Designing a nanobody against a Chryseobacterium plasmid stabilization protein

The target is a plasmid stabilization protein from Chryseobacterium: MRIIFSEIASRSYEDIIEFLSRNWTEKEISLFIDEAEKVAEKLKKGKFNLYQKYSHNVRSALIGKKHVRMFFRKESEDLIKVLLFFDMRQDPQKLLDLLS

The starting binder is a nanobody, numbered sequentially along its chain: QVQLVESGGGVVQTGDSLMLSCTVSGHSSSSFSTGWFRQTPRKQREFVAAIAGMTDETIYGNSVKGRFTVSRDNAKNMVYLRMNSLKPEDTAVYFCAVSPYVSGRLLNPEYYSYWGQGTQVTVSS

A model of the two together, with the target as the first chain:
């Protein structure tokens, strides 16, 4: 199982890194990156069905403690596309717009 | 603390192959993106290749595309640069570095947080 990032996923991931770098410690940045990597490794092993269904063919995983969710879609038998990293404390309409 | 150690440099002949290794400690090699850069005494650091965290997508500098391959062994926390068809122009100090970024920022050394000490590669005519 391969994983790719959409352009929006890459930007949203990097925006979260930038936010953490301004407001939090390097330990917290490393924890976020490590938790995201753990999800990616499970997806590479084909464990898509472990994660909570969000909508048709889209599932999500909580990254680390509670606030950021990683959204991903199974594109084929061997490919998963990461669609978005989203801080769920934001306006839920923004989430709907980014996943539409 | 994150530490990186390059190994595998040396003196080789034009046309030879060489494999550099980057041992990553203090963090998982699959979590961060890892890049390879090279420098000669008279030039700024040149981007060589990178492998992105999580996706394993690879990016190559134009001067090495088709000759060099970057890869990762997560079990050993190592990143490799296999260099084939070496030329005298490839002579440089090669550095590995890690970045939290995953996209085109990987071309720019400013986005790398930790750097190794470098390993010398010399390609004779």
């Amino acid at each position: 199982m391969r994983i790719i990032f959409s352009e929006i996923a890459s930007r949203s991931y990097e925006d979260i890194i930038e936010f953490l770098s301004r407001n939090w410690t390097e330990k917290e940045i490393s924890l976020f990156i490590d938790e995201a990597e753990k999800v990616a490794e499970k997806l590479k092993k084909g464990k898509f069905n472990l994660y909570q269904k969000y909508s048709h063919n889209v599932r999500s995983a909580l990254i680390g403690k509670k606030h950021v969710r990683m959204f991903f879609r199974k594109e084929s038998e061997d490919l998963i596309k990461v669609l978005l990293f989203f801080d769920m404390r934001q306006d839920p309409q923004k989430l709907l717009d980014l996943l539409s | 603390q994150v530490q990186l150690v390059e190994s595998g440099g040396g003196v080789v002949q034009t046309g030879d192959s060489l494999m550099l290794s980057c041992t990553v400690s203090g963090h998982s090699s699959s979590s961060f993106s890892t890049g390879w850069f090279r420098q000669t005494p008279r030039k700024q650091r040149e981007f060589v290749a990178a492998i992105a965290g999580m996706t394993d997508e690879t990016i190559y500098g134009n001067s090495v595309k088709g000759r060099f391959t970057v890869s990762r062994d997560n079990a050993k926390n190592m990143v490799y640069l296999r260099m084939n068809s070496l030329k005298p122009e490839d002579t440089a100090v090669y550095f590995c570095a890690v970045s939290p970024y995953v996209s085109g920022r990987l071309l720019n050394p400013e986005y790398y947080s930790y750097w190794g000490q470098g390993t010398q590669v010399t390609v004779s005519s």

None of these binders has been made or tested, and every structure and outcome is a computed prediction.

What does S31T do in the binder's CDR1 loop? The calculation strongly disfavors it relative to the starting design, our first reference. S31 donates a hydrogen bond to target D34 and rests against target E37, whereas threonine only grazes these residues and I33. The hydroxyl is still there, so the added methyl probably keeps it from lining up.

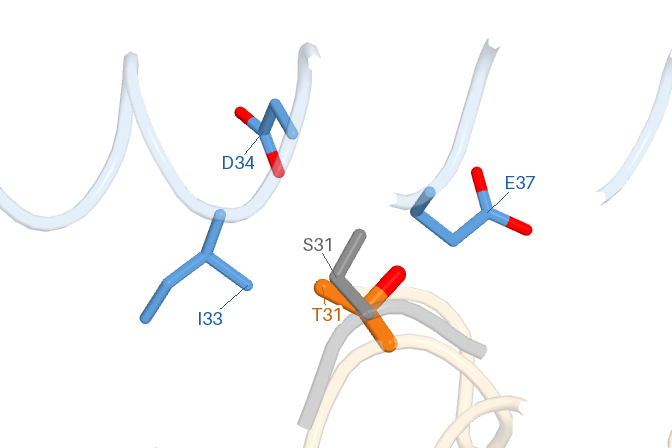
S31T near target I33, D34 and E37, with the old side chain in gray, the new one in orange and target residues in blue. Only one of the repeated predictions is pictured each time, with dashes for its possible hydrogen bonds; the text goes by what most predictions agree on, which may be fewer bonds.

How does S30E + V102A + Y114T fare? This variant is strongly disfavored, and it cannot be placed reliably on the target. In the reference, binder S30 hydrogen-bonds to target E37, V102 nestles among target F5, S10, Y13 and E14, and Y114 brushes target E26. Shrinking the valine or bringing an acid near E37 could each hurt, but their effects cannot be separated.

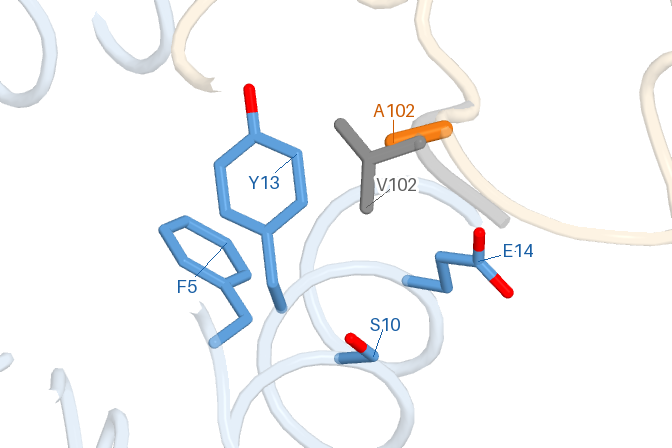
V102A with target F5, S10, Y13 and E14.

What about R105K in CDR3? The calculation is indifferent. Lysine forms the same salt bridge to target E14 as arginine, suggesting that either positive side chain will serve. The reference keeps R105.

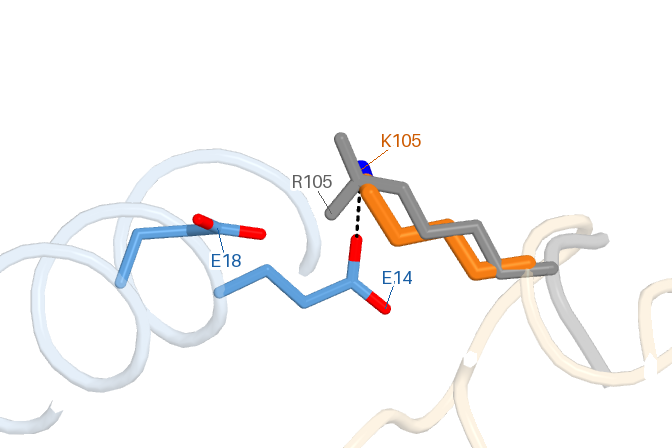
R105K with target E14 and E18.

What happens with T55A in CDR2? It is heavily disfavored. T55 lies against a target strand at I3, I4 and F5, and alanine reaches only F5, so it seems too small to cover this patch. Elsewhere, binder Y101 loses its hydrogen bond to target E18, while R105 gains a salt bridge there.

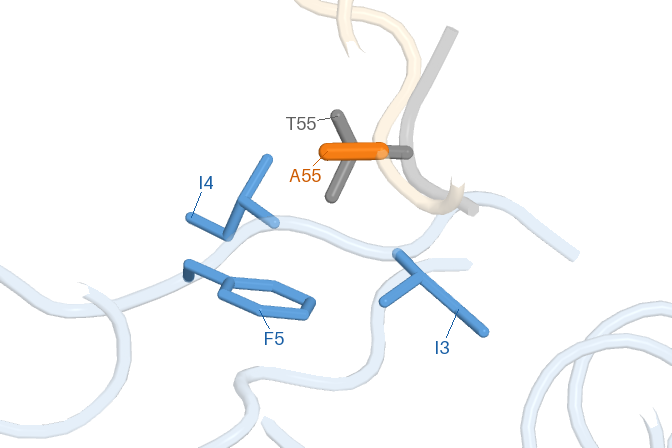
T55A with target I3, I4 and F5.

And S30T, back in CDR1? The result is about even, and the reference stands. Threonine gives up the serine's hydrogen bond to target E37, but binder S31 picks one up and Y114 settles against target E26. Those gains may offset the loss.

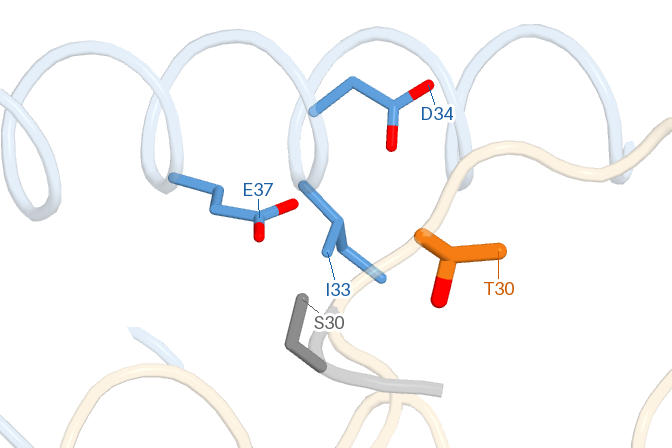
S30T with target I33, D34 and E37, the old binder laid onto the new pose.

How does the neighboring position respond to S31R? The calculation disfavors it by a wide margin. Arginine replaces the hydrogen bond to target D34 with a salt bridge and lies along target I33, D34 and E37. These contacts look attractive and do not explain the result. Together with S31T, it hints that the site has little room for anything larger than serine.

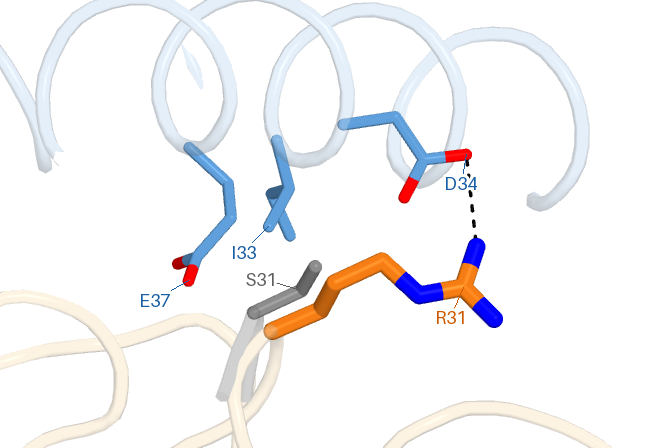
S31R with target I33, D34 and E37.

What comes of Y101H in CDR3? This mutation is strongly disfavored. Tyrosine leans on target E14 and reaches E18 with a hydrogen bond, while the shorter histidine bonds to E14 and contacts E14 and I17. Binder R105 gains contacts with both glutamates, but S31 slips from target E37 and V102 from target S10. The smaller ring may change how the whole binder sits.

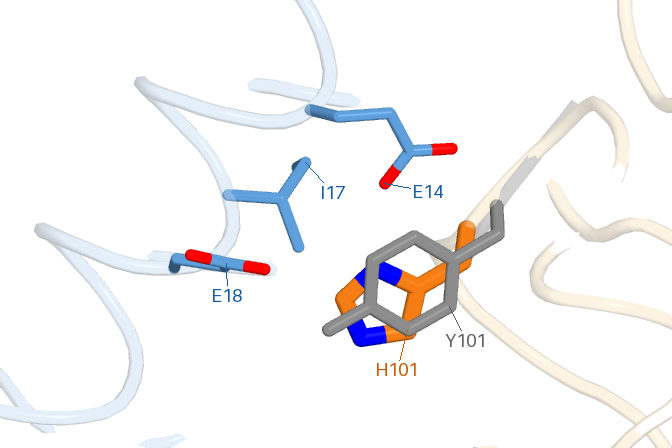
Y101H with target E14, I17 and E18.

What is the effect of S103R, further along that loop? It is disfavored. Serine holds target E14 through both backbone and side-chain hydrogen bonds. Arginine instead forms a salt bridge with target E7 and hydrogen bonds to S10 and the backbone of F5, while binder V102 loses touch with F5. The new links apparently do not repay the loss of the close fit around E14.

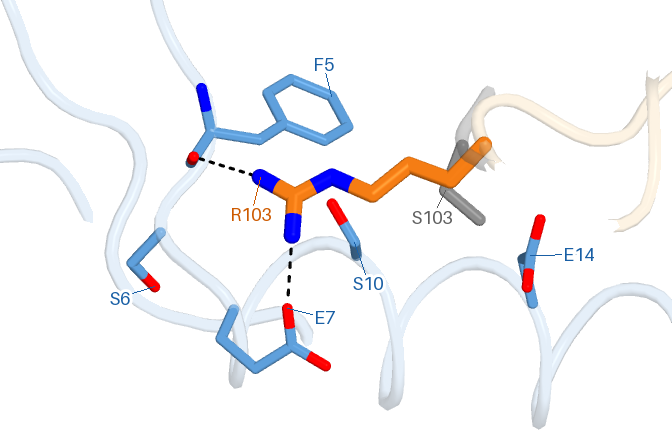
S103R with target F5, S6, E7, S10 and E14.

How does M54F turn out in CDR2? The calculation favors it, and it becomes the reference. Methionine occupies a largely hydrophobic site formed by target F5, Y13, A36, E37 and A40. Phenylalanine keeps these contacts apart from E37, along with a backbone hydrogen bond to target K44. With no new partners, the likely gain is a rigid ring that fits better beside the target's aromatics.

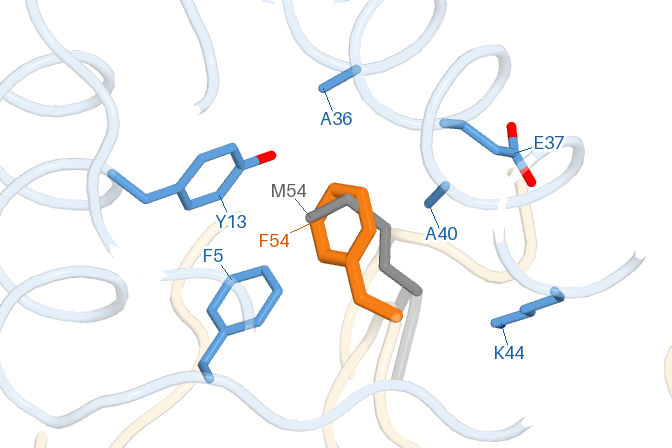
M54F with target F5, Y13, A36, E37, A40 and K44.

What does S30R + G53L + T58E bring? The combination is favored, and all three mutations pass into the new reference. Their own contacts are modest. R30 trades the serine's hydrogen bond for a light touch on target E37, L53 skims target Y13, I33 and E37 where glycine had no steady contact, and position 58 still has no steady partner.

More happens around them. Binder D56 forms a salt bridge with target K44, R105 forms one with target E18, and P100 gains a backbone hydrogen bond to target Y13, although binder F32 leaves target I33. The loops may be better seated overall, but no single mutation can take the credit.

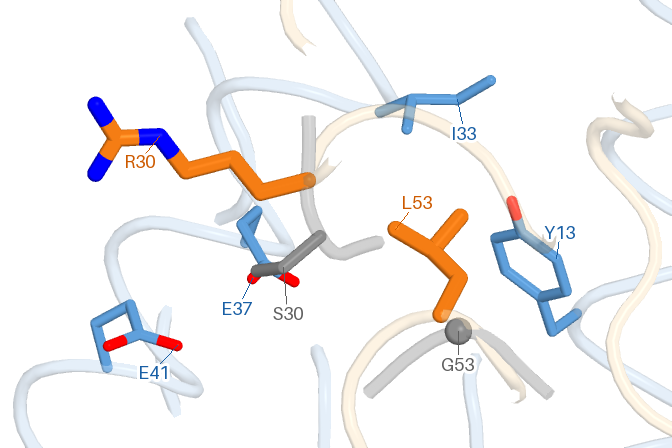
S30R + G53L with target Y13, I33, E37 and E41.

Where does Y101R land? On the disfavored side. Tyrosine now lies across target E14, I17 and E18, and arginine offers salt bridges to both glutamates. However, binder V102 comes away from target F5 and S10, and S103 loses its backbone bond to E14. Even with a new hydrogen bond from binder Y114 to target E26, charge pairing seems a poor substitute for the way tyrosine supports its neighbors.

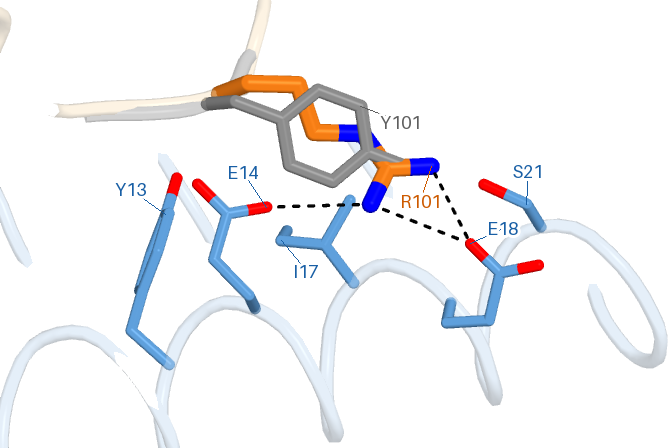
Y101R with target Y13, E14, I17, E18 and S21.

What about L53Y in CDR2? The calculation strongly disfavors it and finds no dependable binding arrangement. Leucine only skims target Y13, I33 and E37, but light contact need not mean spare room. A bulky, rigid tyrosine may simply not fit.

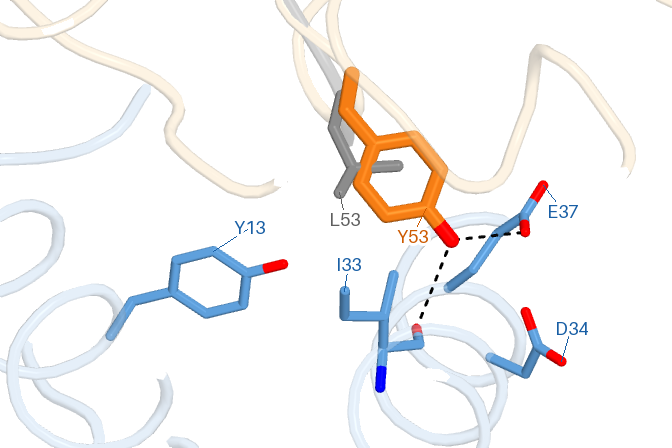
L53Y with target Y13, I33, D34 and E37.

How does R30I + F54K + Y101S do? It too is heavily disfavored, with its position on the target left uncertain. The variant removes an arginine near target E37, puts a charge where F54 filled the hydrophobic site, and strips away the ring that covered target E14, I17 and E18. The last two changes are plausible causes, though neither is isolated here.

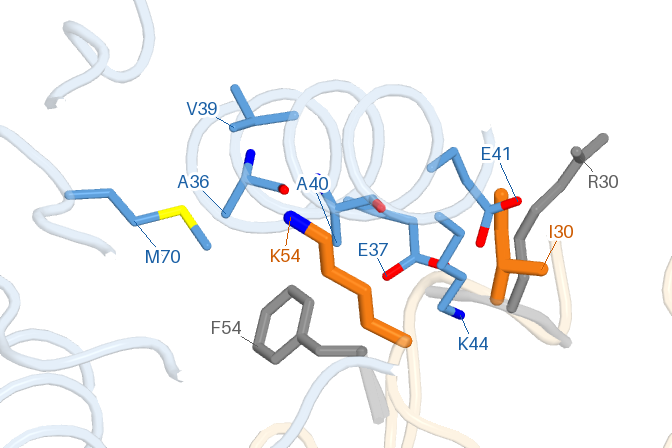
F54K + R30I with target A36, E37, V39, A40, E41, K44 and M70, the variant laid onto the earlier design's pose.

What happens with F54V alone? The calculation disfavors it. Valine still touches target F5 but no longer rests against Y13, A36, E37 or A40, and the backbone hydrogen bond moves from target K44 to E37. Binder L53 gains contact with E37, while S103 loses its backbone bond to target E14. Being hydrophobic is apparently not enough without the size to span the site.

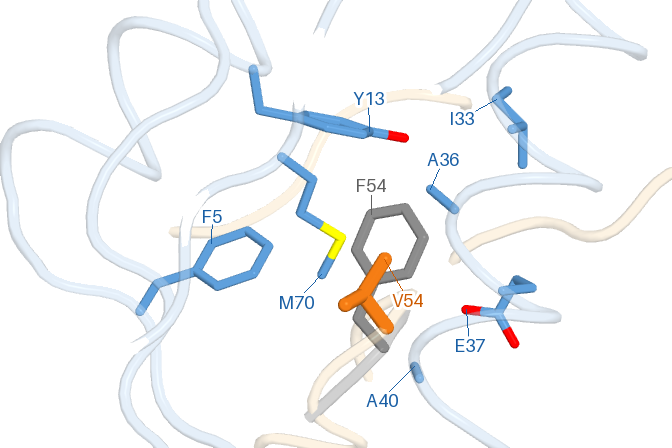
F54V with target F5, Y13, I33, A36, E37, A40 and M70.

What is the verdict on S31G + Y101K + S103T? Strongly disfavored. Glycine cannot make the serine's hydrogen bond to target D34, lysine pairs with target E14 but leaves I17 and E18, and threonine gives up the bonds to E14 and just brushes target S10. Binder P100 and V102 also lose contacts, and D56 ends up near the like-charged target E41. The damage is widespread and cannot be assigned to one mutation.

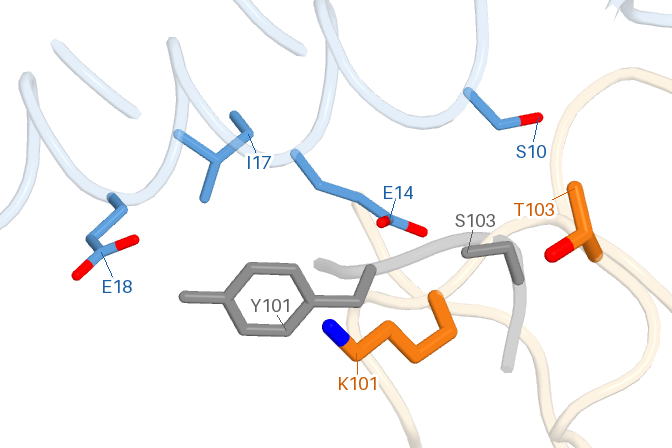
Y101K + S103T with target S10, E14, I17 and E18.

What does P100N do in CDR3? It is favored by the calculation and joins the reference. Asparagine keeps the backbone hydrogen bond to target Y13 and rests against target I33, where proline rested against I17. In CDR1, binder H27 gains a hydrogen bond to target D34, and R30 closes on target E37 with a salt bridge. Removing proline's backbone constraint may let the loops settle together more comfortably.

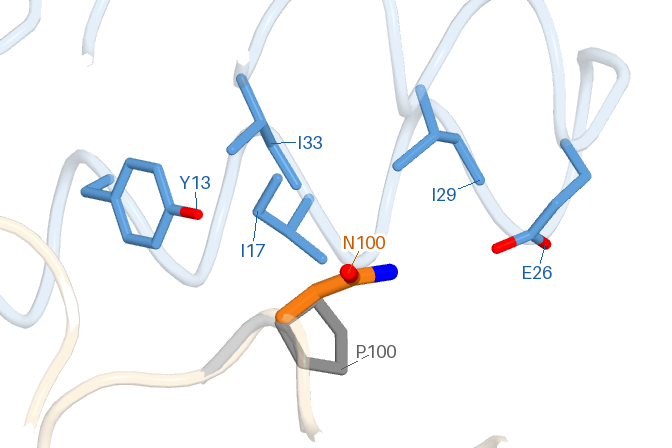
P100N with target Y13, I17, E26, I29 and I33.

And Y101Q next door? This mutation is disfavored. Glutamine only grazes target Y13, E14 and I17, where tyrosine lay firmly across E14, I17 and E18. Binder V102 and S103 lose their hydrogen bonds to E14, although S103 finds target S10 and R105 leans on E14. As with histidine and arginine, replacing the tyrosine seems to unsettle the adjacent residues.

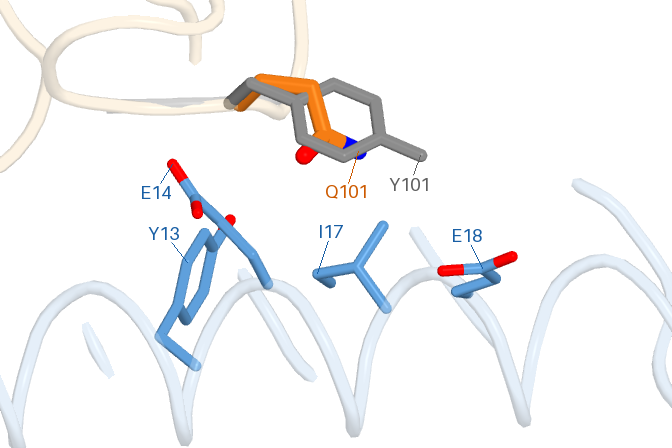
Y101Q with target Y13, E14, I17 and E18.

How does T55I fare in CDR2? The calculation disfavors it. Isoleucine touches the same target I3, I4 and F5 as threonine, so the local contacts offer no explanation. Further away, binder H27 loses target D34, and R30 swings from target E37 toward E26 and the target's own S30. The larger side chain may nudge the binder out of position.

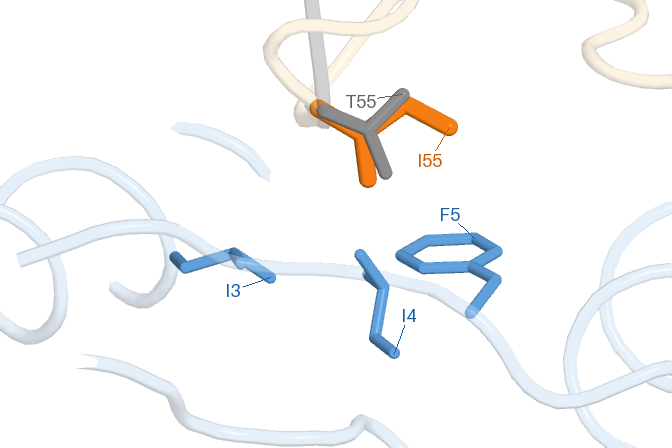
T55I with target I3, I4 and F5.

What follows from R30S, which restores the starting residue? The calculation shows no real preference, so the reference keeps R30. Arginine forms salt bridges with target E37 and E41, while serine only brushes E37. These bridges apparently add little, perhaps because water competes for the charges.

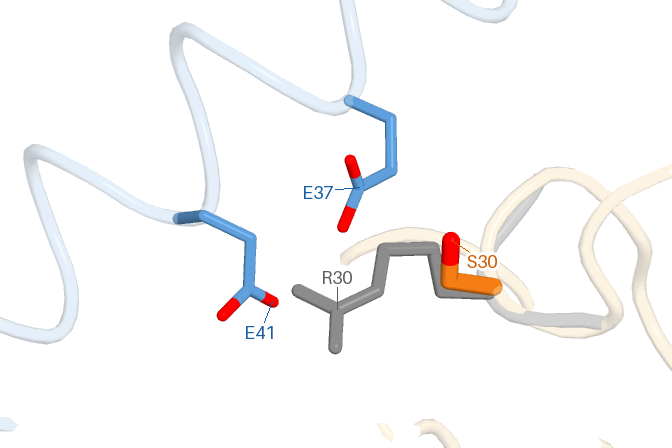
R30S with target E37 and E41.

The best design overall carries S30R + G53L + M54F + T58E + P100N. The calculation strongly favors it over the start and models its interface with confidence. Its sequence is: QVQLVESGGGVVQTGDSLMLSCTVSGHSSRSFSTGWFRQTPRKQREFVAAIALFTDEEIYGNSVKGRFTVSRDNAKNMVYLRMNSLKPEDTAVYFCAVSNYVSGRLLNPEYYSYWGQGTQVTVSS

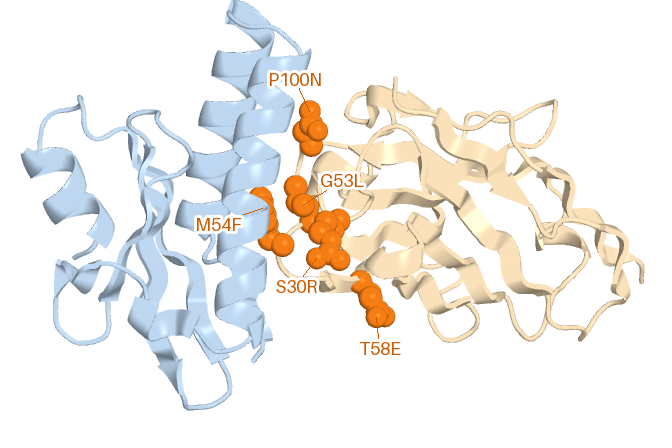
The final complex, with the target in pale blue, the binder in pale orange and side chains that differ from the start as orange spheres.

The predictions favor a binder that fills the hydrophobic site around target F5, Y13, A36 and A40 with a large nonpolar side chain at position 54, with phenylalanine the best of those tried. Beside it, threonine at 55 suits the target strand better than alanine or isoleucine. Leucine is accommodated at 53, and D56 pairs with target K44.

In CDR3, they favor asparagine over proline at 100, followed by Y101, V102 and S103. The tyrosine covers target E14, I17 and E18, the valine sits against target F5 and Y13, and the serine hydrogen-bonds to E14. Position 105 meets the acidic surface with arginine, and lysine did about as well when tried. In CDR1, a small serine at 31 is preferred for bonding to target D34, which H27 also reaches, while position 30 is more forgiving.

The changes to avoid, on these predictions, are enlarging 31 or 103, putting tyrosine at 53, shrinking 54 and replacing Y101. Although this face of the target is rich in acids, arginine is disfavored at 31, 101 and 103 despite forming a salt bridge each time. A close fit appears to count for more than added charge.